Client: The target is an HTH asnC-type domain-containing protein from Halobacteria: MHLDETDQHLLFVLQKEMPADLTHEDLADRIGVSSSTVSNRLQRLRDDGILEDYQPQIDYERAGVPHHVLLVCTAPIADRQALAEKAIEVDGVVTVRELLTGTQNLHVELVCTTVRGLETATGRLDSFGLEIERSRMLRREFSSPCEHFDRNTATGSGDDP

My starting minibinder is: GNLADKKLDADDLDKILNLPYDEFAKINGVDPKDIEKSIKVMAKIVKNSKLSKSAKKIIFPFFQFRFPDLSNDTIDKVLDKYPEFRQ

Computed backbone of the complex, before any changes:
């Protein structure tokens, strides 16, 4: 599936604004299409696996959560995807990023409210064969919507109906 | 007593994490102004705890963050004495 300008603009608005506050009619107004077009495009983006989950960004420090950690792990290349799928199911793991390198190829973001929770989570990760090589305290995440999807910077062909 | 001489579990360590810094120093018989000595006591507490090797390494920076006015030089001195916490 190829993204057209309408798809890109829809994804941009979803990244820029709080999706929980937007109806399909709100989205339609933002991008200049019908509500039925929004519904159809969102369904297609989900069916194709392009649009996955909506996840709010949380400032865990302000929420009072004491343990927010990036774990830099190595999984054998043959097992990397399967271990990523196991890791995301561990209590306290909120994100897993799969990297295309031979080592340090799973980044596991862990959020725990207690030391016991942290010990339990890391014990689970160790038990199925992830090598935890480094850890880094996470303080804050900064994000921005994908500028290449913005209508003002997109250079796609004009879609005259 | 001196918490570094005991084998503390995860629940014990959570209680220590929740102590105000001055209270931590006093419990361990350390002058609160002696930051380097206080963090070395904390490092010994984590090292001697019942946590797994991986968990010790991961949790140590969170204890470290509780100390006022930490300098890179102080951190380096602590890691020189307790190199198991280097990453």
């Amino acid at each position: 599936m190829h993204l057209d300008e309408t798809d890109q603009h829809l994804l941009f608005v979803l990244q820029k604004e709080m999706p929980a506050d937007l109806t399909h009619e709100d989205l339609a107004d933002r991008i200049g299409v019908s509500s039925s077009t929004v519904s159809n495009r969102l369904q297609r983006l989900r069916d194709d696996g392009i649009l996955e989950d909506y996840q709010p960004q949380i400032d865990y420090e302000r929420a009072g959560v004491p343990h927010h950690v990036l774990l830099v792990c190595t999984a054998p290349i043959a097992d990397r995807q399967a271990l990523a799928e196991k890791a995301i199911e561990v209590d306290g793991v909120v994100t897993v990023r799969e990297l295309l390198t031979g080592t340090q190829n799973l980044h596991v973001e862990l959020v725990c409210t207690t030391v016991r929770g942290l010990e339990t989570a890391t014990g689970r990760l160790d038990s199925f064969g992830l090598e935890i090589e480094r850890s880094r305290m996470l303080r804050r995440e900064f994000s921005s919507p994908c500028e290449h999807f913005d209508r003002n910077t997109a250079t796609g062909s004009g879609d005259d109906p | 007593g001196n918490l570094a001489d005991k084998k503390l579990d995860a629940d014990d360590l959570d209680k220590i994490l929740n102590l105000p810094y001055d209270e931590f120093a006093k419990i361990n018989g350390v002058d609160p102004k002696d930051i380097e000595k206080s963090i070395k006591v904390m490092a010994k507490i984590v090292k001697n705890s019942k946590l797994s090797k991986s968990a010790k390494k991961i949790i140590f920076p969170f204890f470290q963050f509780r100390f006022p006015d930490l300098s890179n030089d102080t951190i380096d001195k602590v890691l020189d004495k307790y190199p198991e916490f280097r990453q």

Where do they meet?

Consultant: Binder helices 1 and 4 cover a target helix bearing V115, R116, L118, E119, T122 and D126, plus strands bearing H67, V69, L71 and M137. Every structure and binding outcome here is predicted, not measured.

Client: Should I prioritize L17Q, A55I and F62I? Binder L17 grazes target H67 and V115, A55 meets E119, and F62 covers P66, H67, V69 and M137.

Consultant: No, predicted binding falls, and no reliable pose emerges. Branched isoleucine may fit poorly where the flat ring lies, though any of these mutations could be responsible.

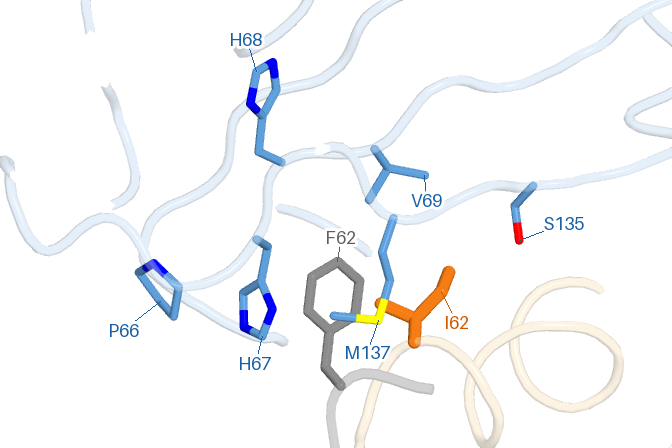
F62I overlaid on the earlier pose near target H67, V69 and M137, with the old side chain gray, the new one orange and target residues blue. Each close-up shows one of several predicted models, with close polar atoms joined by dashes; some don't hold up in repeat predictions, and the text doesn't count them.

Client: Could D11E, L13A and L17A boost binding? D11 forms a salt bridge with target R116, L13 rests on V115, and L17 lies at the edge.

Consultant: No, they likely reduce it sharply, leaving the pose uncertain. Shortening both leucines plausibly strips nonpolar cover from target V115.

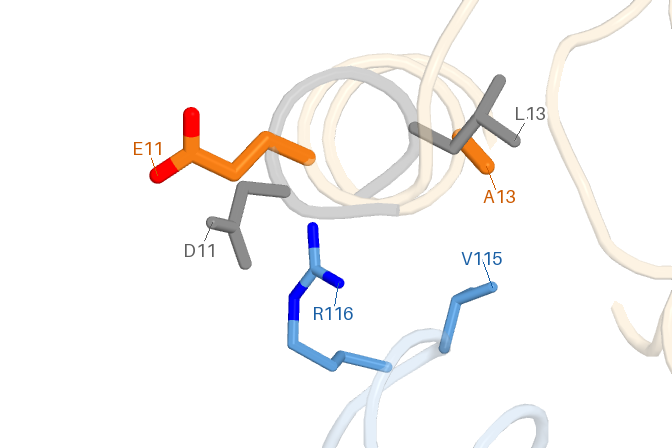
L13A and D11E beside target V115 and R116.

Client: I only have budget for improvements. Does S52L, K57Y and F62Y qualify? The S52 backbone hydrogen-bonds to target E119, K57 brushes E133 and S135, and F62 covers the strand patch.

Consultant: It doesn't; predicted binding drops steeply, without a dependable pose. Burying a hydroxyl at 62 could be costly, but that mutation isn't isolated.

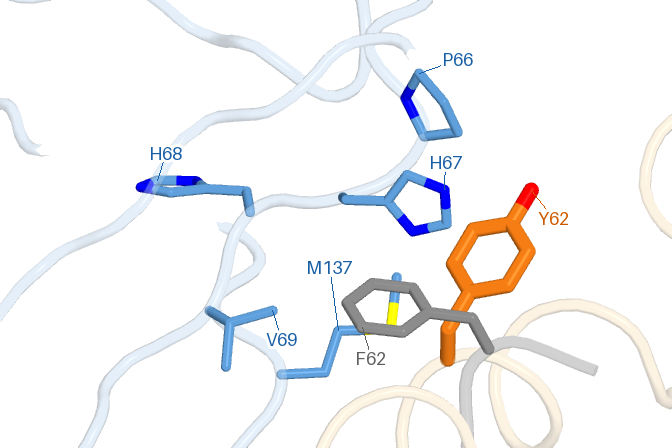
F62Y beside target H67, V69 and M137.

Client: Should I prioritize L17F, F62L and R66K? L17 skims target H67 and V115, F62 spans P66 to M137, and binder R66 has no lasting contact.

Consultant: No particular reason; predicted binding is about unchanged. F17 lies against target P66 and H67, while L62 keeps H67, V69 and M137 but loses P66. K66 stays clear, and binder I58 and I59 lose V69 and H67 respectively. Gains and losses may cancel.

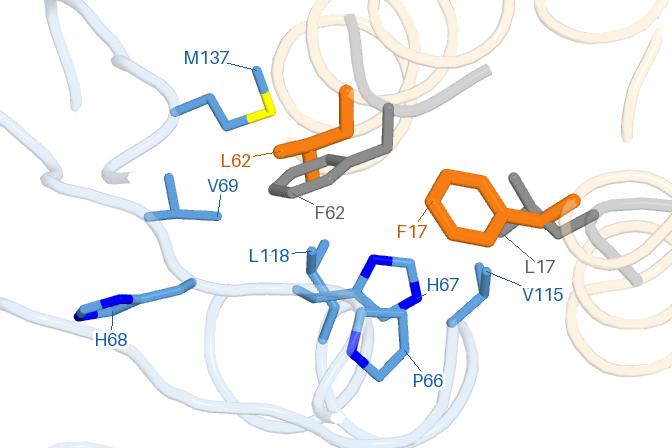
F62L and L17F around target P66, H67, V69 and M137.

Client: Could D11E, L51D and S54D boost binding? D11 pairs with target R116, L51 sits against V115 and E119, and S54 hydrogen-bonds to D126.

Consultant: No, a large loss is expected, with no trustworthy pose. The new carboxylates at 51 and 54 would face acidic E119 and D126, so repulsion is a reasonable suspect.

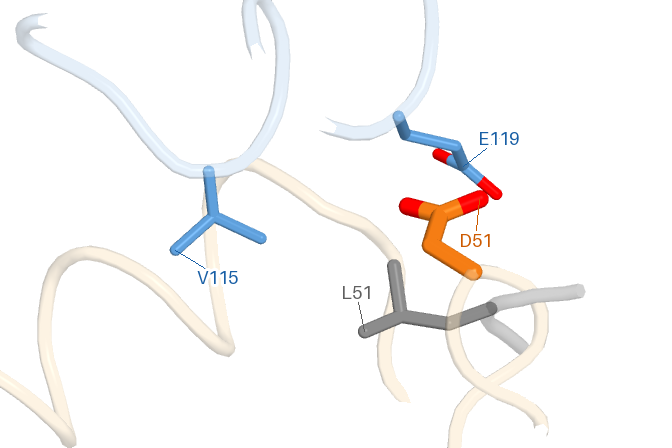
L51D overlaid on the earlier pose near target V115 and E119.

Client: Does D11A, L17E and A55S make my budget? The original residues meet target R116, the H67 and V115 edge, and E119, respectively.

Consultant: It doesn't; modelled binding goes down and the placement is unclear. Alanine cannot form the salt bridge, and the other mutations add polarity near nonpolar contacts. Either effect could matter.

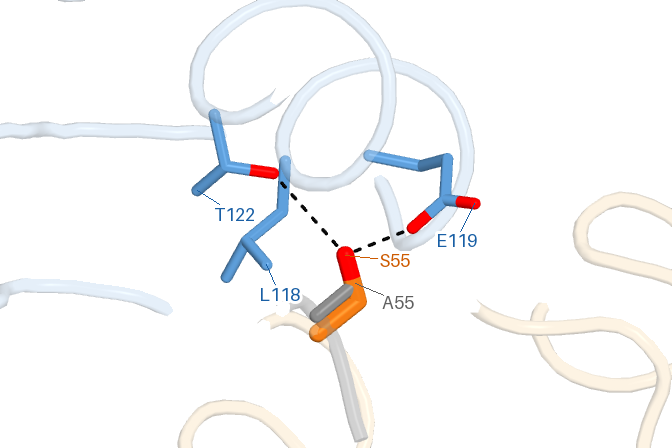
A55S beside target L118, E119 and T122.

Client: Should I prioritize A10L, D14Y and L17Y? A10 touches target V115 and R116, and L17 borders H67. D14 contacts T114 and V115 and hydrogen-bonds to the V115 backbone.

Consultant: No, predicted binding falls a long way, and no pose is convincing. These larger side chains may crowd the start of the target helix.

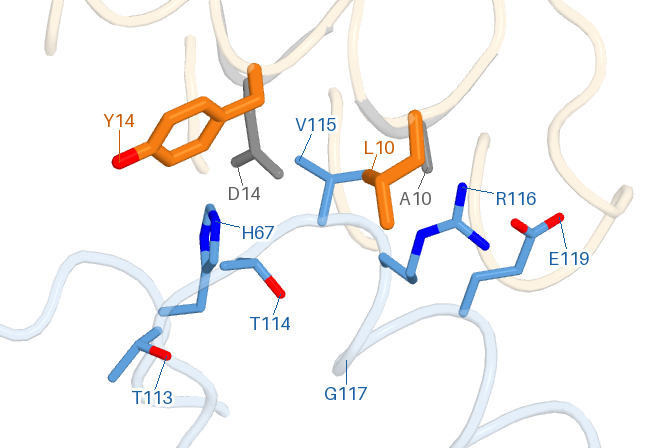
D14Y and A10L overlaid on the earlier pose near target T114, V115 and R116.

Client: Could D11P, L51E and A55E boost binding? D11 holds target R116, while L51 and A55 both touch E119.

Consultant: No, they likely weaken it greatly, and the pose is unresolved. Acids again approach target E119, and proline removes the charge facing R116 and may distort helix 1.

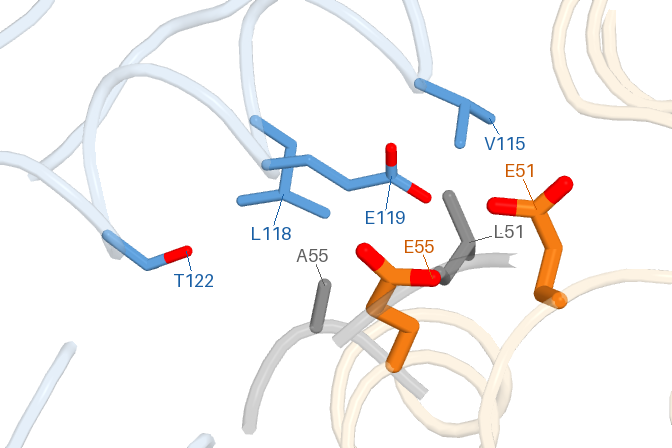
A55E and L51E near target V115 and E119.

Client: Does A10D, K57R and F62L qualify? A10 sits on target V115 and R116, K57 grazes E133 and S135, and F62 covers the strand patch.

Consultant: It doesn't; computed binding goes down, with no firm pose. F62L appeared in a level candidate earlier, so I suspect the others more, perhaps the charge placed against V115.

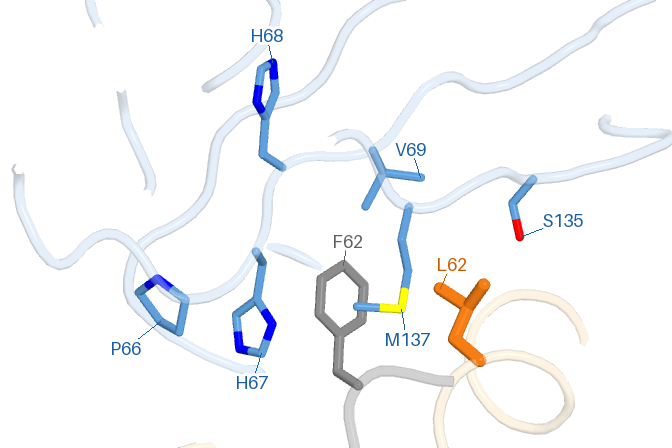
F62L overlaid on the earlier pose near target H67, V69 and M137.

Client: Should I prioritize D14G, S54T and F62L? D14 bonds to the target V115 backbone, S54 bonds to D126, and F62 reaches P66, H67, V69 and M137.

Consultant: No particular reason; expected binding stays about level. G14 only brushes V115, T54 leans on target I132, and L62 keeps H67 and M137. Binder A10 gains E119, while L51, A55 and I58 lose some packing. The contacts don't explain why these losses cost so little.

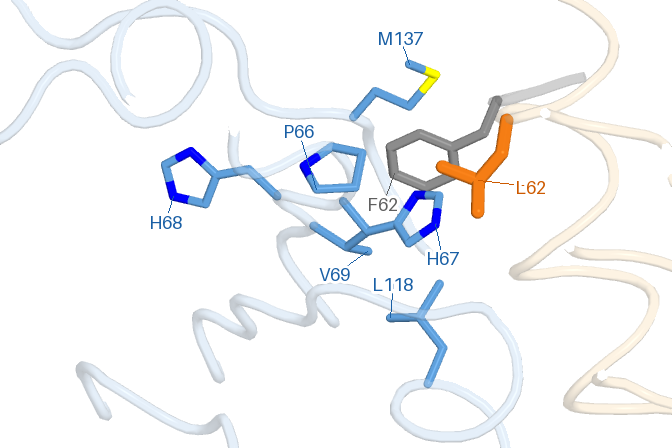
F62L beside target H67, V69 and M137.

Client: Could A10K, L13E and F62I boost binding? A10 and L13 flank target V115, and F62 lies across the strands.

Consultant: No, they likely reduce it severely, leaving no credible pose. Charges around nonpolar V115 are a plausible cause, though isoleucine at 62 may contribute.

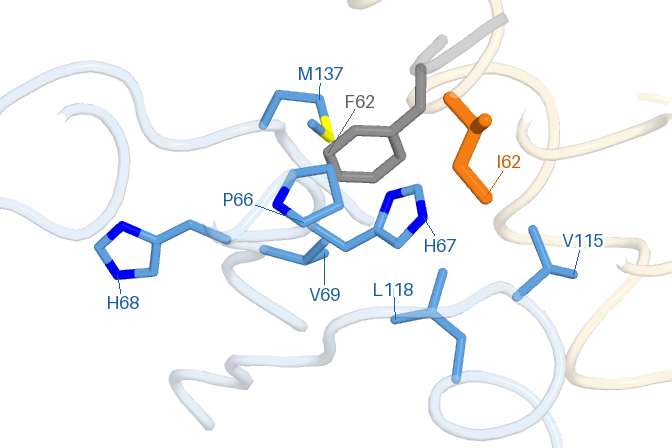
F62I near target H67, V69 and M137.

Client: Does L17F, S52T and S54T qualify? L17 lightly contacts target H67 and V115, and the serines hydrogen-bond to E119 and D126.

Consultant: It qualifies; predicted binding goes up, making this the best design so far. F17 rests on target P66 and H67. Both threonines preserve the hydrogen bonds, and T52 also packs against E119. Binder F63 gains V115, while Q87 loosens from R134 and S135. Extra nonpolar surface with the polar contacts intact probably helps, but no single mutation can take credit.

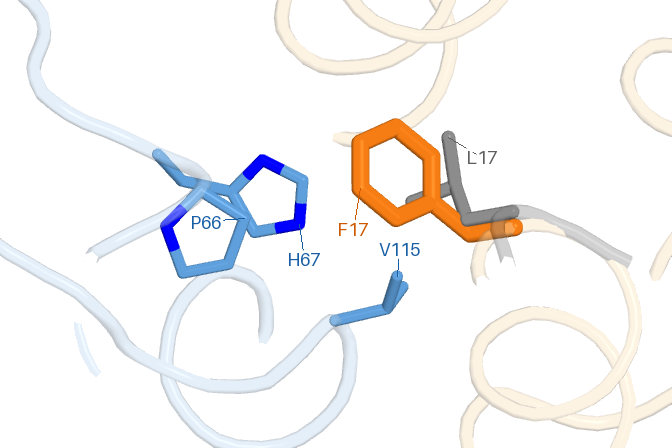
L17F beside target P66, H67 and V115.

Client: Building on that, should I prioritize A10P, I59M and P68L? A10 touches target V115 and R116, I59 touches H67 and V115, and binder P68 has no steady partner.

Consultant: Yes, predicted binding rises, so this becomes the best design so far. P10 keeps alanine's contacts, L68 has no regular target contact, and M59 additionally reaches L118. Binder T54 gains packing on T122 and D126, and F65 on R139, while L51 and I58 shed some. Flexible methionine may fill the hydrophobic patch better, though the prolines could matter by shaping the binder's helices.

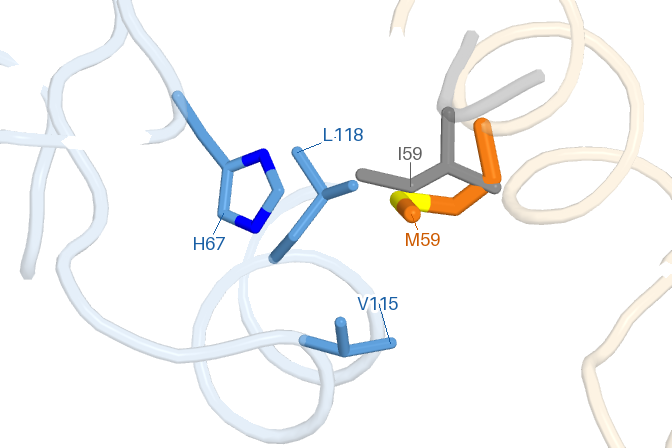
I59M beside target H67, V115 and L118.

Client: Could F17A, M59L and P61T boost that design? F17 covers target P66 and H67, M59 meets H67, V115 and L118, and P61 touches M137.

Consultant: No, binding likely stays level, so these aren't carried forward. A17 loses contact, L59 only skims H67 and V115, and T61 keeps M137. Binder I58 loses L71 and T122, and F62 trades H68 for P66, while L51 regains E119. Such shifts may compensate, and neither F17 nor M59 looks indispensable.

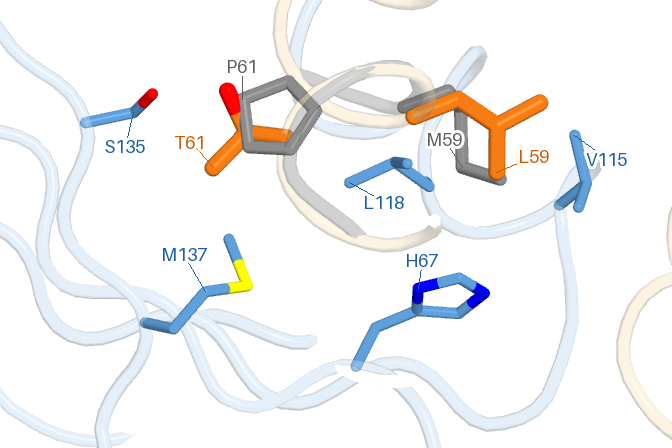
M59L and P61T near target H67, V115 and M137.

Client: Does D14M, F17V and L51H qualify? D14 bonds to the target V115 backbone, F17 rests on P66 and H67, and L51 touches V115.

Consultant: It doesn't; predicted binding plunges, with no reliable pose. Since alanine at 17 was tolerated, bulk at 14 or polarity at 51 seems the likelier cause.

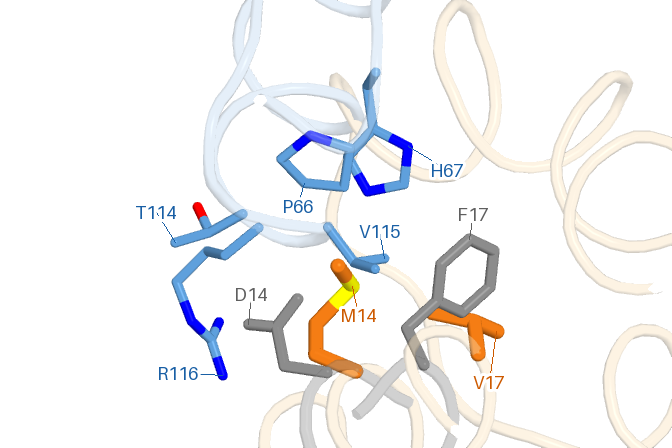
D14M and F17V overlaid on the earlier pose near target H67, T114 and V115.

Client: Which design comes out on top?

Consultant: The one carrying A10P, L17F, S52T, S54T, I59M and P68L. It has a confident modelled interface and is predicted to bind far better than the start: GNLADKKLDPDDLDKIFNLPYDEFAKINGVDPKDIEKSIKVMAKIVKNSKLTKTAKKIMFPFFQFRFLDLSNDTIDKVLDKYPEFRQ

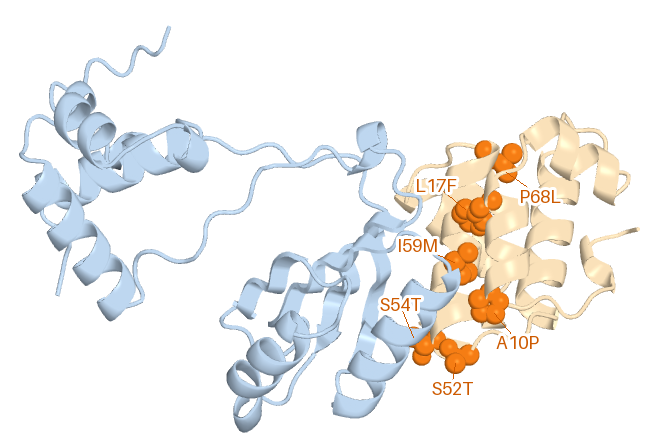
The final complex, with the target pale blue, the binder pale orange and side chains that differ from the start as orange spheres.

Client: So what does this target want?

Consultant: The predictions favor nonpolar cover around target V115 and L118, supplied by binder P10, L13, L51, I58 and M59. They favor phenylalanine at 62 over H67, V69 and M137, with leucine sometimes tolerated, and accommodate another ring at 17.

Polar contacts frame that core. Binder D11 pairs with target R116, D14 bonds to the V115 backbone, and T52 and T54 bond to E119 and D126. In the final model, binder D69 also pairs with R139, D76 with R134 and R136, and N72 bonds to the target strand, though none of these was varied.

The predictions disfavor acids facing target E119 or D126, charges crowding V115, bulk at binder position 14, isoleucine or tyrosine at 62, and replacing D11 or L51. Those warnings all come from combined mutations, so each remains an inference.